# Reading a nanobody interface on ribosomal protein uL24

The nanobody covers a patch of strands and loops on bacterial uL24, a protein of the large ribosomal subunit. The patch mixes hydrophobic side chains with lysines, glutamines and cysteines.

Target sequence: MKVKIHKGDTVEVISGRREDKGKRGEVIRVLPDEGRVVVQGVNLRTKHQRQVQAQGRTINPGLVKFEAPIHISNVMLVCPKCGKATRVGINRQAEKAVRVCKKCQAVIDD

Starting nanobody: EVQLLESGGGEVQPGGSLRLSCAASGFTFSEAGMSWYRQAPGKQREWVSTITRDGNTHYAESVKGRFTISRDNAKNTLYLQMSSLRAEDTAVYYCAALFTEDDDDLDDFIVTGWYWGQGTLVTVKP

Predicted starting complex, target first:
């Protein structure tokens, strides 16, 4: 599955969990084979982290929060030029393929 | 062949106003998304404003509230009304026409053409 969303993009959650819908966050990881992304502050889950050894000490972190992956169909790119959530297209006529915002038609990857 | 000709540039004092025009020919104007870009000396070309074929308008944050884009499909002309001009607005302003197609099979859109004018200079003097 090809993904047009890149690490470092800002995205808006358009579906999924109610508490996440409408949130904007930075993409911190892309999982292209799964068509999923990890978005800062979105899809937070809690895991119990077992004790670990650090510099001769035993540490019990307890409950920690982490961002779980979400499918790209649940997010839309926020254009850095116009600030709106948008679909993007690829301009392949340029020397290098670049993403173009459908709404404002500005180049995103300059 | 596609032709875009900008006009209306000139010198103006800070706080002043100018209206740019872009006369278009060689394509069906009403079917194109139209944009203004600008390039200041020593800087990269930057997006200013877009008006879609449906009339929806979009603006860069740096010009929002000061610039108004419009189109007259009967005259094949794109306009940019600039007001409250500042020194940082000094640039060559370019008209651009963008052609796209939706790709229904991929829920996507494709750029099929992108055309530029030669530009008109706007200088905001102290």
């Amino acid at each position: 599955m090809k993904v047009k969303i890149h690490k470092g993009d800002t995205v808006e959650v358009i579906s999924g969990r109610r508490e996440d819908k409408g949130k904007r966050g930075e993409v911190i990881r892309v999982l292209p084979d799964e068509g999923r992304v990890v978005v800062q502050g979105v899809n937070l889950r809690t895991k119990h982290q077992r004790q670990v050894q650090a510099q001769g000490r035993t540490i019990n972190p307890g409950l920690v929060k982490f961002e779980a992956p979400i499918h790209i169909s649940n997010v839309m790119l926020v254009c850095p030029k116009c600030g709106k959530a948008t679909r993007v297209g690829i301009n392949r006529q340029a020397e290098k393929a670049v993403r173009v915002c459908k709404k404002c038609q500005a180049v995103i990857d300059d | 062949e596609v032709q875009l000709l900008e006009s209306g540039g000139g010198e103006v004092q800070p706080g002043g106003s100018l209206r740019l025009s872009c006369a278009a020919s060689g394509f069906t104007f009403s079917e194109a998304g139209m944009s203004w870009y600008r390039q200041a000396p020593g800087k990269q070309r930057e997006w200013v404003s877009t008006i879609t074929r449906d009339g929806n308008t979009h603006y860069a944050e740096s010009v929002k509230g000061r610039f108004t884009i419009s189109r007259d499909n009967a005259k094949n002309t794109l306009y940019l009304q600039m007001s409250s001009l500042r020194a940082e607005d000094t640039a060559v302003y370019y008209c651009a026409a963008l052609f796209t197609e939706d790709d229904d099979d991929l829920d996507d859109f494709i750029v099929t053409g992108w055309y530029w004018g030669q530009g008109t200079l706007v200088t905001v003097k102290p």

Numbering runs sequentially along each chain, not by an antibody scheme. The binder's CDR3 loop lies across the target strands around V88 and V100, while CDR2 and the framework meet the target loop around C104. All structures and binding effects here are computed, and would need experiments to confirm them.

## Trial 1: D107Q and F109V

With D107Q and F109V in CDR3, the variant scores below the start, which remains the running best. Binder D107 only grazes target R87, whereas F109 rests against target V88, G89 and K102. The variant cannot be placed reliably, so its contacts are unknown, but valine may cover too little of that surface.

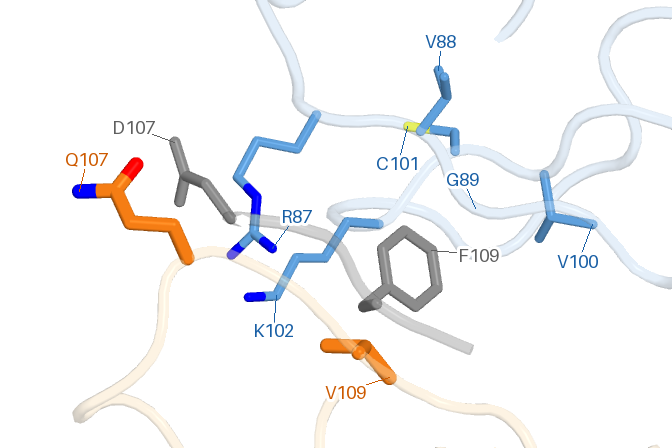
D107Q and F109V are overlaid on the earlier pose near target R87, V88 and K102, with old side chains gray, new ones orange and target residues blue. Here and below, any dashes link polar atoms that lie close in one sampled model; a bond that most other predictions lack is treated as absent in the text.

## Trial 2: H58D and F109N

Pairing H58D in CDR2 with F109N is expected to reduce affinity, and neither is kept. Binder H58 hydrogen-bonds to target K84 and the K103 backbone. Both replacements trade a ring for a short polar group, so either could cost packing; no dependable pose is available to distinguish them.

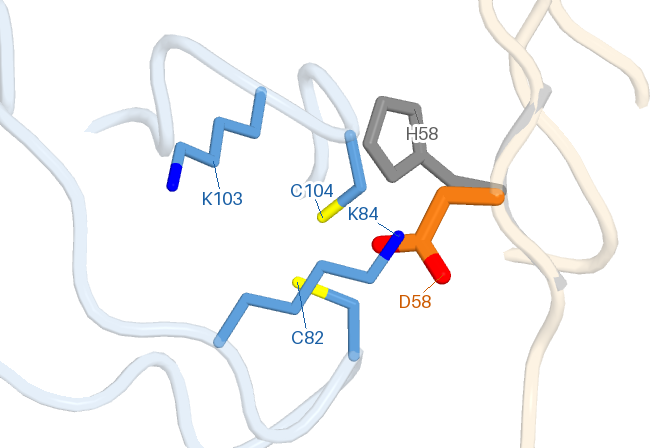
H58D is overlaid on the earlier pose beside target K84, K103 and C104.

## Trial 3: D108N and F109A

The CDR3 variant with D108N and F109A is expected to be a weaker binder and is dropped. Its placement is uncertain, but asparagine lacks the charge for binder D108's salt bridge to target K4, and alanine removes the F109 ring. Losing that ring is common to these three trials, though none isolates it.

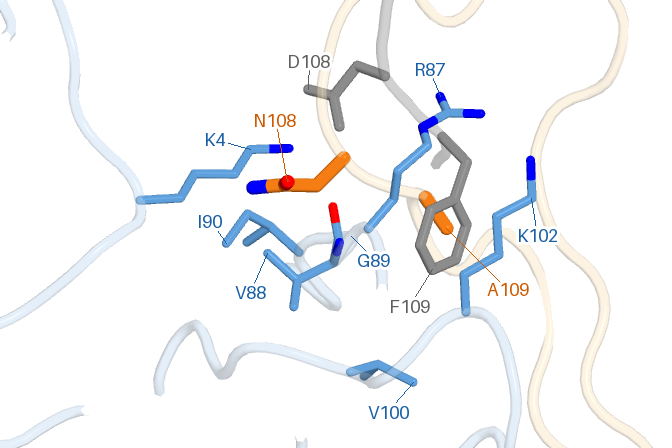
D108N and F109A are overlaid on the earlier pose near target K4, R87 and V88.

## Trial 4: T100Y

T100Y in CDR3 is predicted to be advantageous and joins the running best. The threonine has no lasting target contact, and the tyrosine only brushes target Q105. Meanwhile, binder Y37 and W47 lose hydrogen bonds to the target backbone at Q105 and C104. These contacts do not explain the gain.

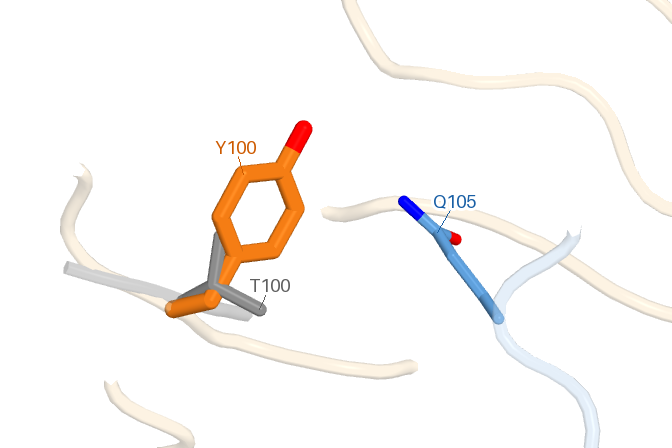
T100Y is shown beside target Q105.

## Trial 5: T50L and V111H

Together, T50L in CDR2 and V111H in CDR3 score far below the running best. Binder T50 hydrogen-bonds to the target's C104 backbone, and V111 nestles against target G89, I90, N91 and V100. No clear pose emerges. Leucine's lack of a hydroxyl, histidine's polar bulk, or both could be responsible.

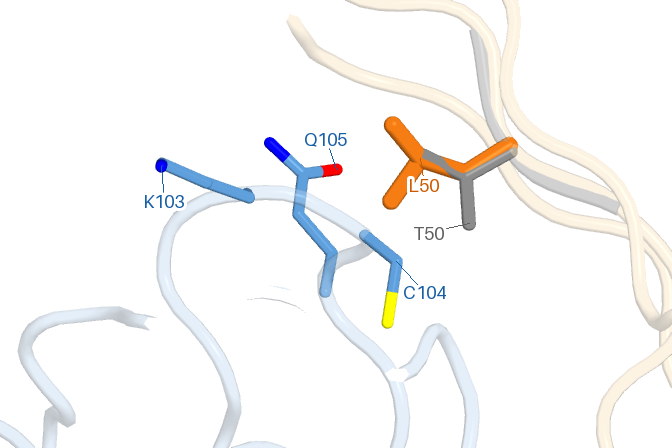
T50L is overlaid on the earlier pose beside target K103, C104 and Q105.

## Trial 6: S35R

S35R in CDR1 is predicted to be severely damaging and is discarded. The serine lightly touches target C104 and Q105. The variant's contacts are unresolved, but a long, positive arginine may fit poorly beside this lysine-rich loop. Even a residue with little contact can matter.

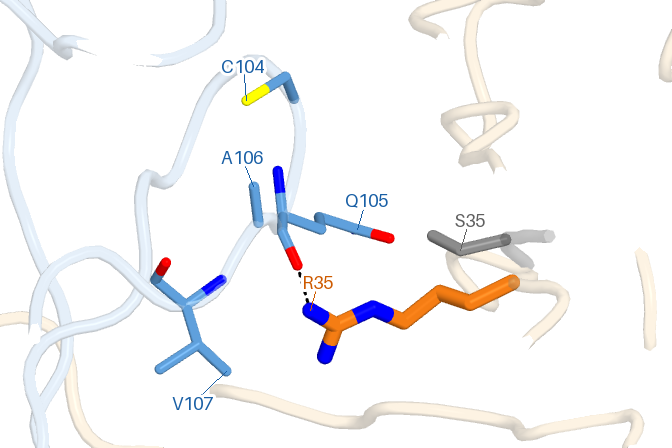
S35R is shown with target C104, Q105, A106 and V107.

## Trial 7: D107Y

D107Y in CDR3 is predicted to be tolerated, scoring about level with the running best, which keeps aspartate. By now binder D107 forms a salt bridge with target R87, which tyrosine merely skims. That bridge therefore seems dispensable, as charge pairs exposed to water often are.

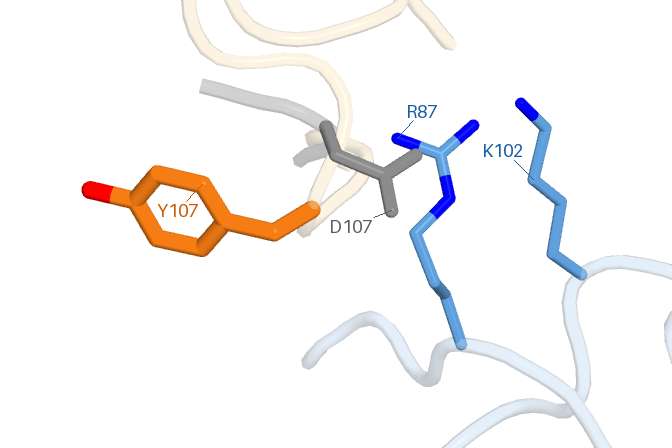
D107Y is shown with target R87 and K102.

## Trial 8: W114D

W114D in CDR3 is expected to reduce affinity sharply, so tryptophan stays. It lies against target N91, V100 and V107, and its backbone hydrogen-bonds to target Q93. The variant has no trustworthy pose, but placing a charge beside those valines is plausibly costly.

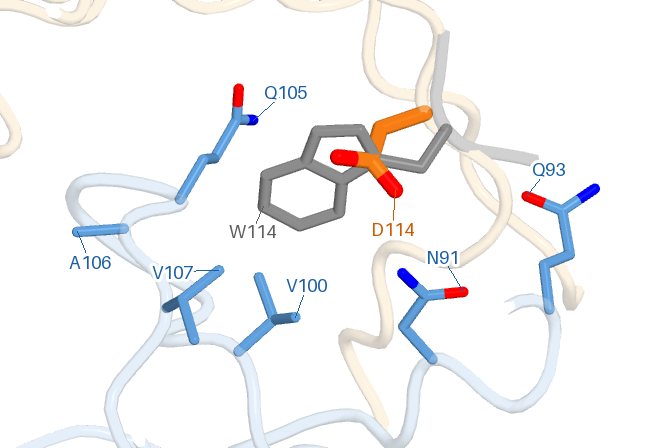
W114D is overlaid on the earlier pose near target Q93, V100 and V107.

## Trial 9: V111Y

The V111Y variant is expected to be a much weaker binder and is set aside. Binder V111 sits against the target strands at I90 and V100, where tyrosine may be too large, although its placement is unknown. Unlike trial 5, this isolates position 111 as sensitive.

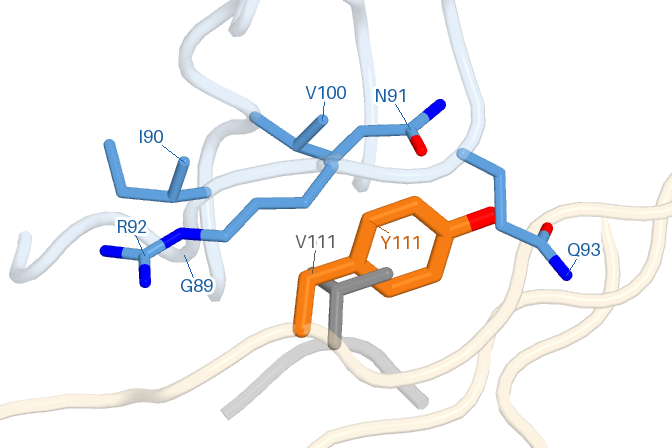
V111Y is shown with target G89, I90, N91 and V100.

## Trial 10: F109S

On its own, F109S scores far below the running best. No reliable complex is modelled, but serine probably cannot replace the phenyl ring's broad contact with target V88, G89 and K102. Glycine leaves backbone exposed, and a flat ring is well suited to covering it.

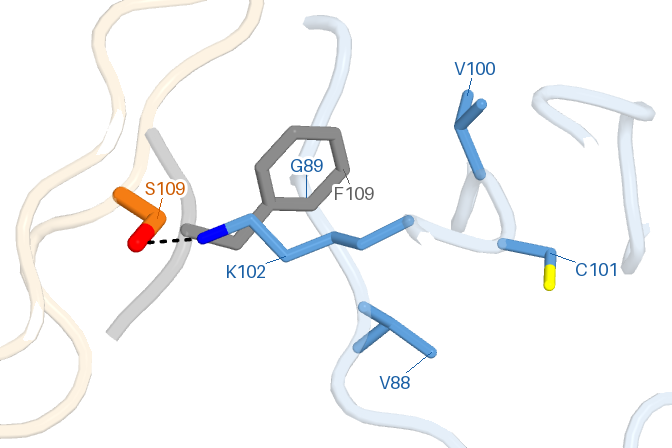
F109S is shown with target V88, G89 and K102.

## Trial 11: T50I

T50I is predicted to be highly damaging and is not retained. Isoleucine branches like threonine, but is larger and cannot make a side-chain hydrogen bond to the target's C104 backbone. With the pose unsettled, crowding and a lost bond are both plausible causes.

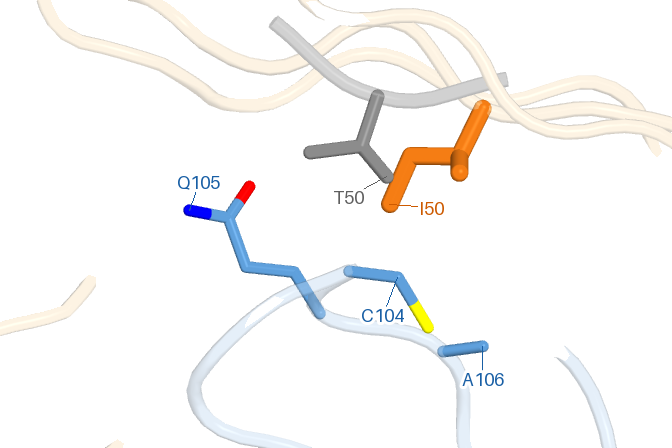
T50I is shown with target C104, Q105 and A106.

## Trial 12: F109Y

F109Y is expected to reduce affinity greatly, so phenylalanine remains. The replacement adds only a hydroxyl, yet no convincing pose results. The site around target V88 and G89 may offer that group neither room nor a partner. Alongside F109S, this suggests that both size and nonpolar character matter.

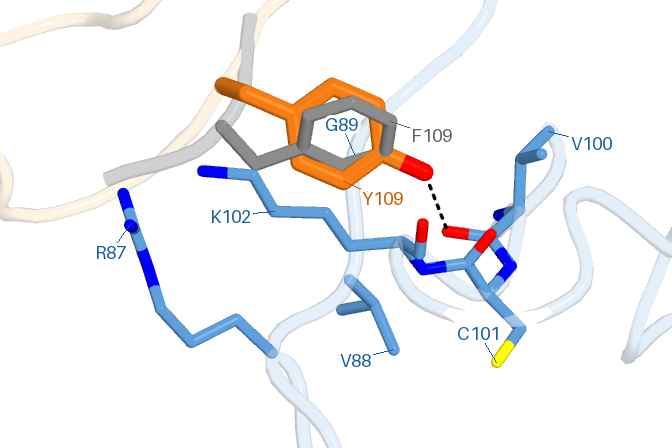
F109Y is shown with target V88, G89, V100 and K102.

## Trial 13: T52Y

With T52Y in CDR2, the design scores far below the running best. Binder T52 makes only glancing contact with target K103 and Q105. The new contacts cannot be assigned, but a bulky ring might hold CDR2 away from that loop.

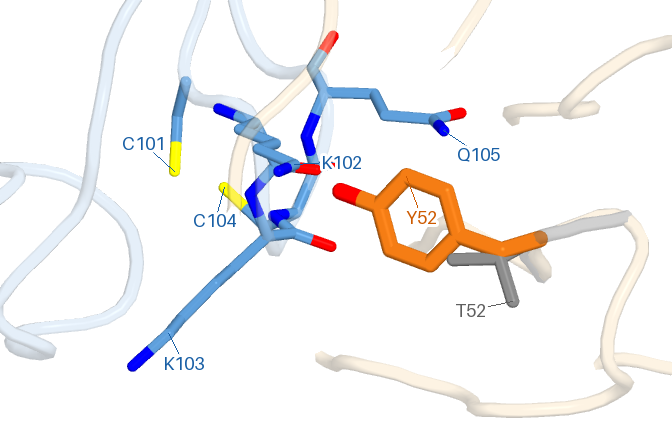
T52Y is overlaid on the earlier pose near target K103 and Q105.

## Trial 14: G33K and T52Y

Combining G33K in CDR1 with T52Y is predicted to be strongly damaging, and both are dropped. Binder G33 just reaches target Q105, and lysine would add bulk and charge there. The pose is uncertain, and because T52Y alone already scores so poorly, lysine's own effect is unknown.

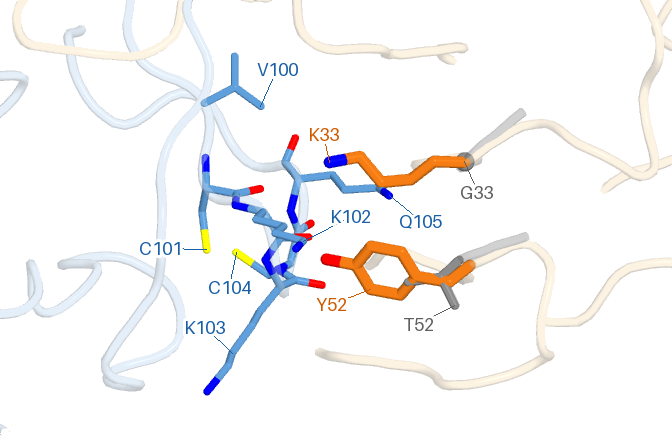
G33K and T52Y are overlaid on the earlier pose near target K103, C104 and Q105.

## Trial 15: T50Y

The T50Y variant is expected to be a far weaker binder, leaving threonine in place. Tyrosine has a hydroxyl, but carries it much farther out. Although no firm pose is available, the replacements at position 50 together suggest little spare room against target C104 and Q105.

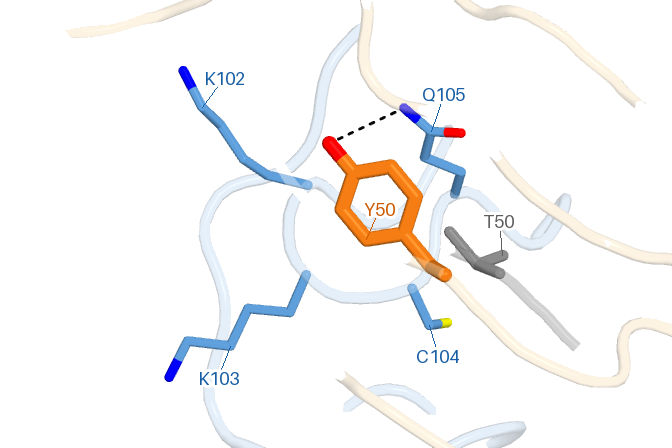
T50Y is shown with target K103, C104 and Q105.

## Trial 16: L98Y and Y100R

L98Y and Y100R, both in CDR3, together score far below the running best. Binder L98 presses against target Q105, which binder Y100 touches lightly. Added bulk at 98 or positive charge at 100 could disturb this arrangement, but the variant cannot be positioned well enough to tell.

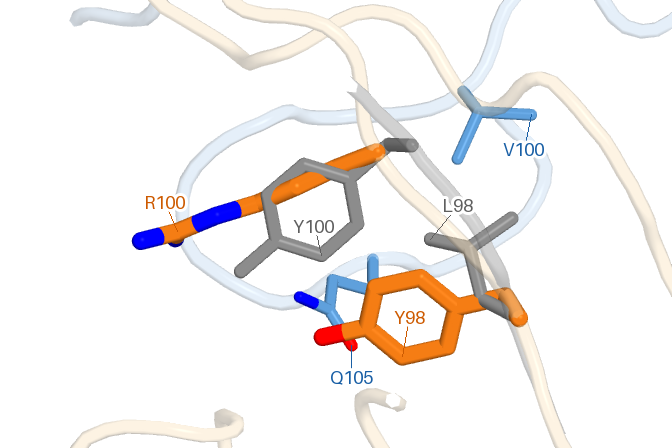
L98Y and Y100R are overlaid on the earlier pose near target V100 and Q105.

## Trial 17: H58Y

H58Y in CDR2 is expected to enhance affinity and is carried forward. Tyrosine gives up histidine's hydrogen bond to the target's K103 backbone, keeps the packing against K103 and C104, and also reaches target K84. Elsewhere, binder V111 loses contact with target G89. A larger ring along the lysines' hydrocarbon stems may outweigh these losses.

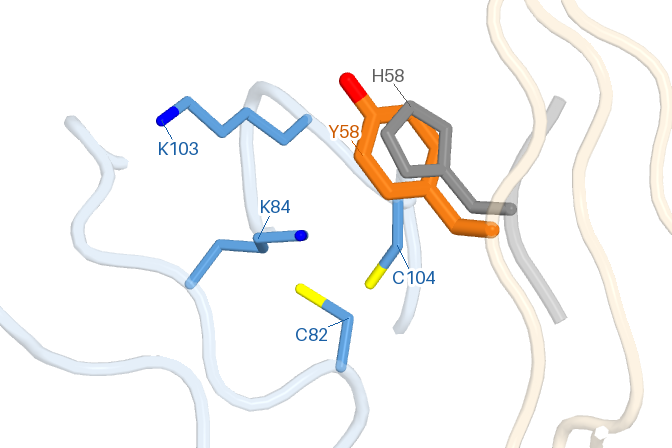
H58Y is shown with target K84, K103 and C104.

## Trial 18: T112N and W114L

With T112N and W114L in CDR3, the design is expected to be a much stronger binder and becomes the running best. The backbone hydrogen bond to target Q93 passes from binder position 112 to L114, N112 makes no persistent contact, and tryptophan's packing disappears.

Elsewhere, binder Y37 gains a hydrogen bond to the target's V107 backbone, binder Y100 gains one to target Q105, and binder L98 reaches target V100. A smaller residue that is still nonpolar, unlike aspartate, may let these neighbours settle closer, but neither replacement can be credited alone.

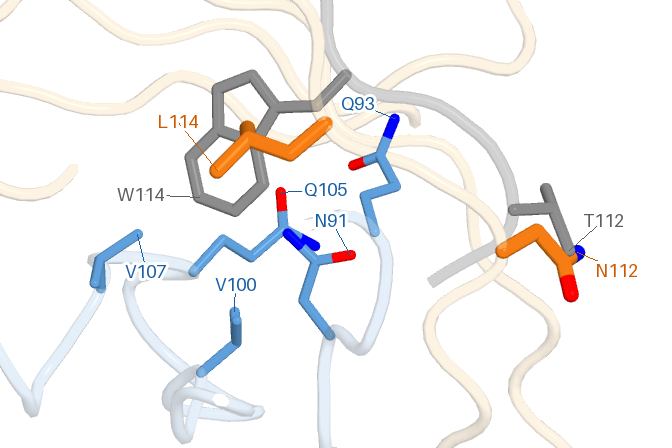
T112N and W114L are shown with target Q93, V100, Q105 and V107.

## The best design

The best design overall carries T100Y, H58Y, T112N and W114L. It scores far above the start, and its interface is predicted with confidence.

Final nanobody: EVQLLESGGGEVQPGGSLRLSCAASGFTFSEAGMSWYRQAPGKQREWVSTITRDGNTYYAESVKGRFTISRDNAKNTLYLQMSSLRAEDTAVYYCAALFYEDDDDLDDFIVNGLYWGQGTLVTVKP

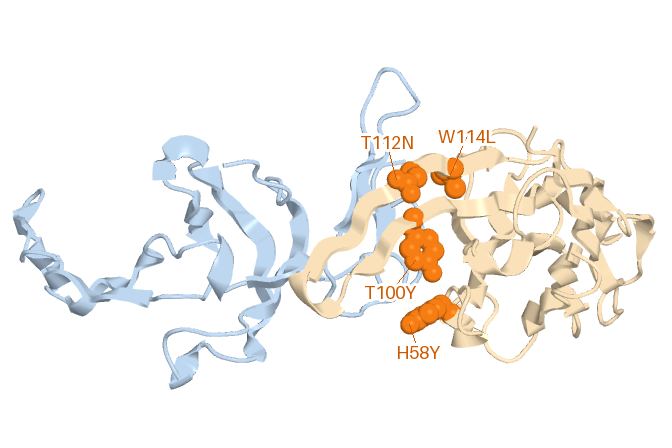
The whole final complex shows the target in pale blue and the binder in pale orange, with side chains that differ from the start as orange spheres.

## What this target wants from a binder

On the target strands, the predictions favor closely fitting hydrophobic side chains: binder F109 over target V88 and G89, and binder V111 against target I90 and V100. Around target C104, they favor a small, hydrogen-bonding threonine at binder position 50 and tyrosines at 58 and 100, with binder Y37, W47 and L98 completing the contact. Leucine at binder position 114 is favored in combination with N112. Binder D102 and D107 pair with the target's positive charges, though D107 appears replaceable.

In the binder, the predictions argue against arginine at 35, added bulk at 50, 52 or 111, aspartate at 114, and either shrinking F109 or giving it a hydroxyl.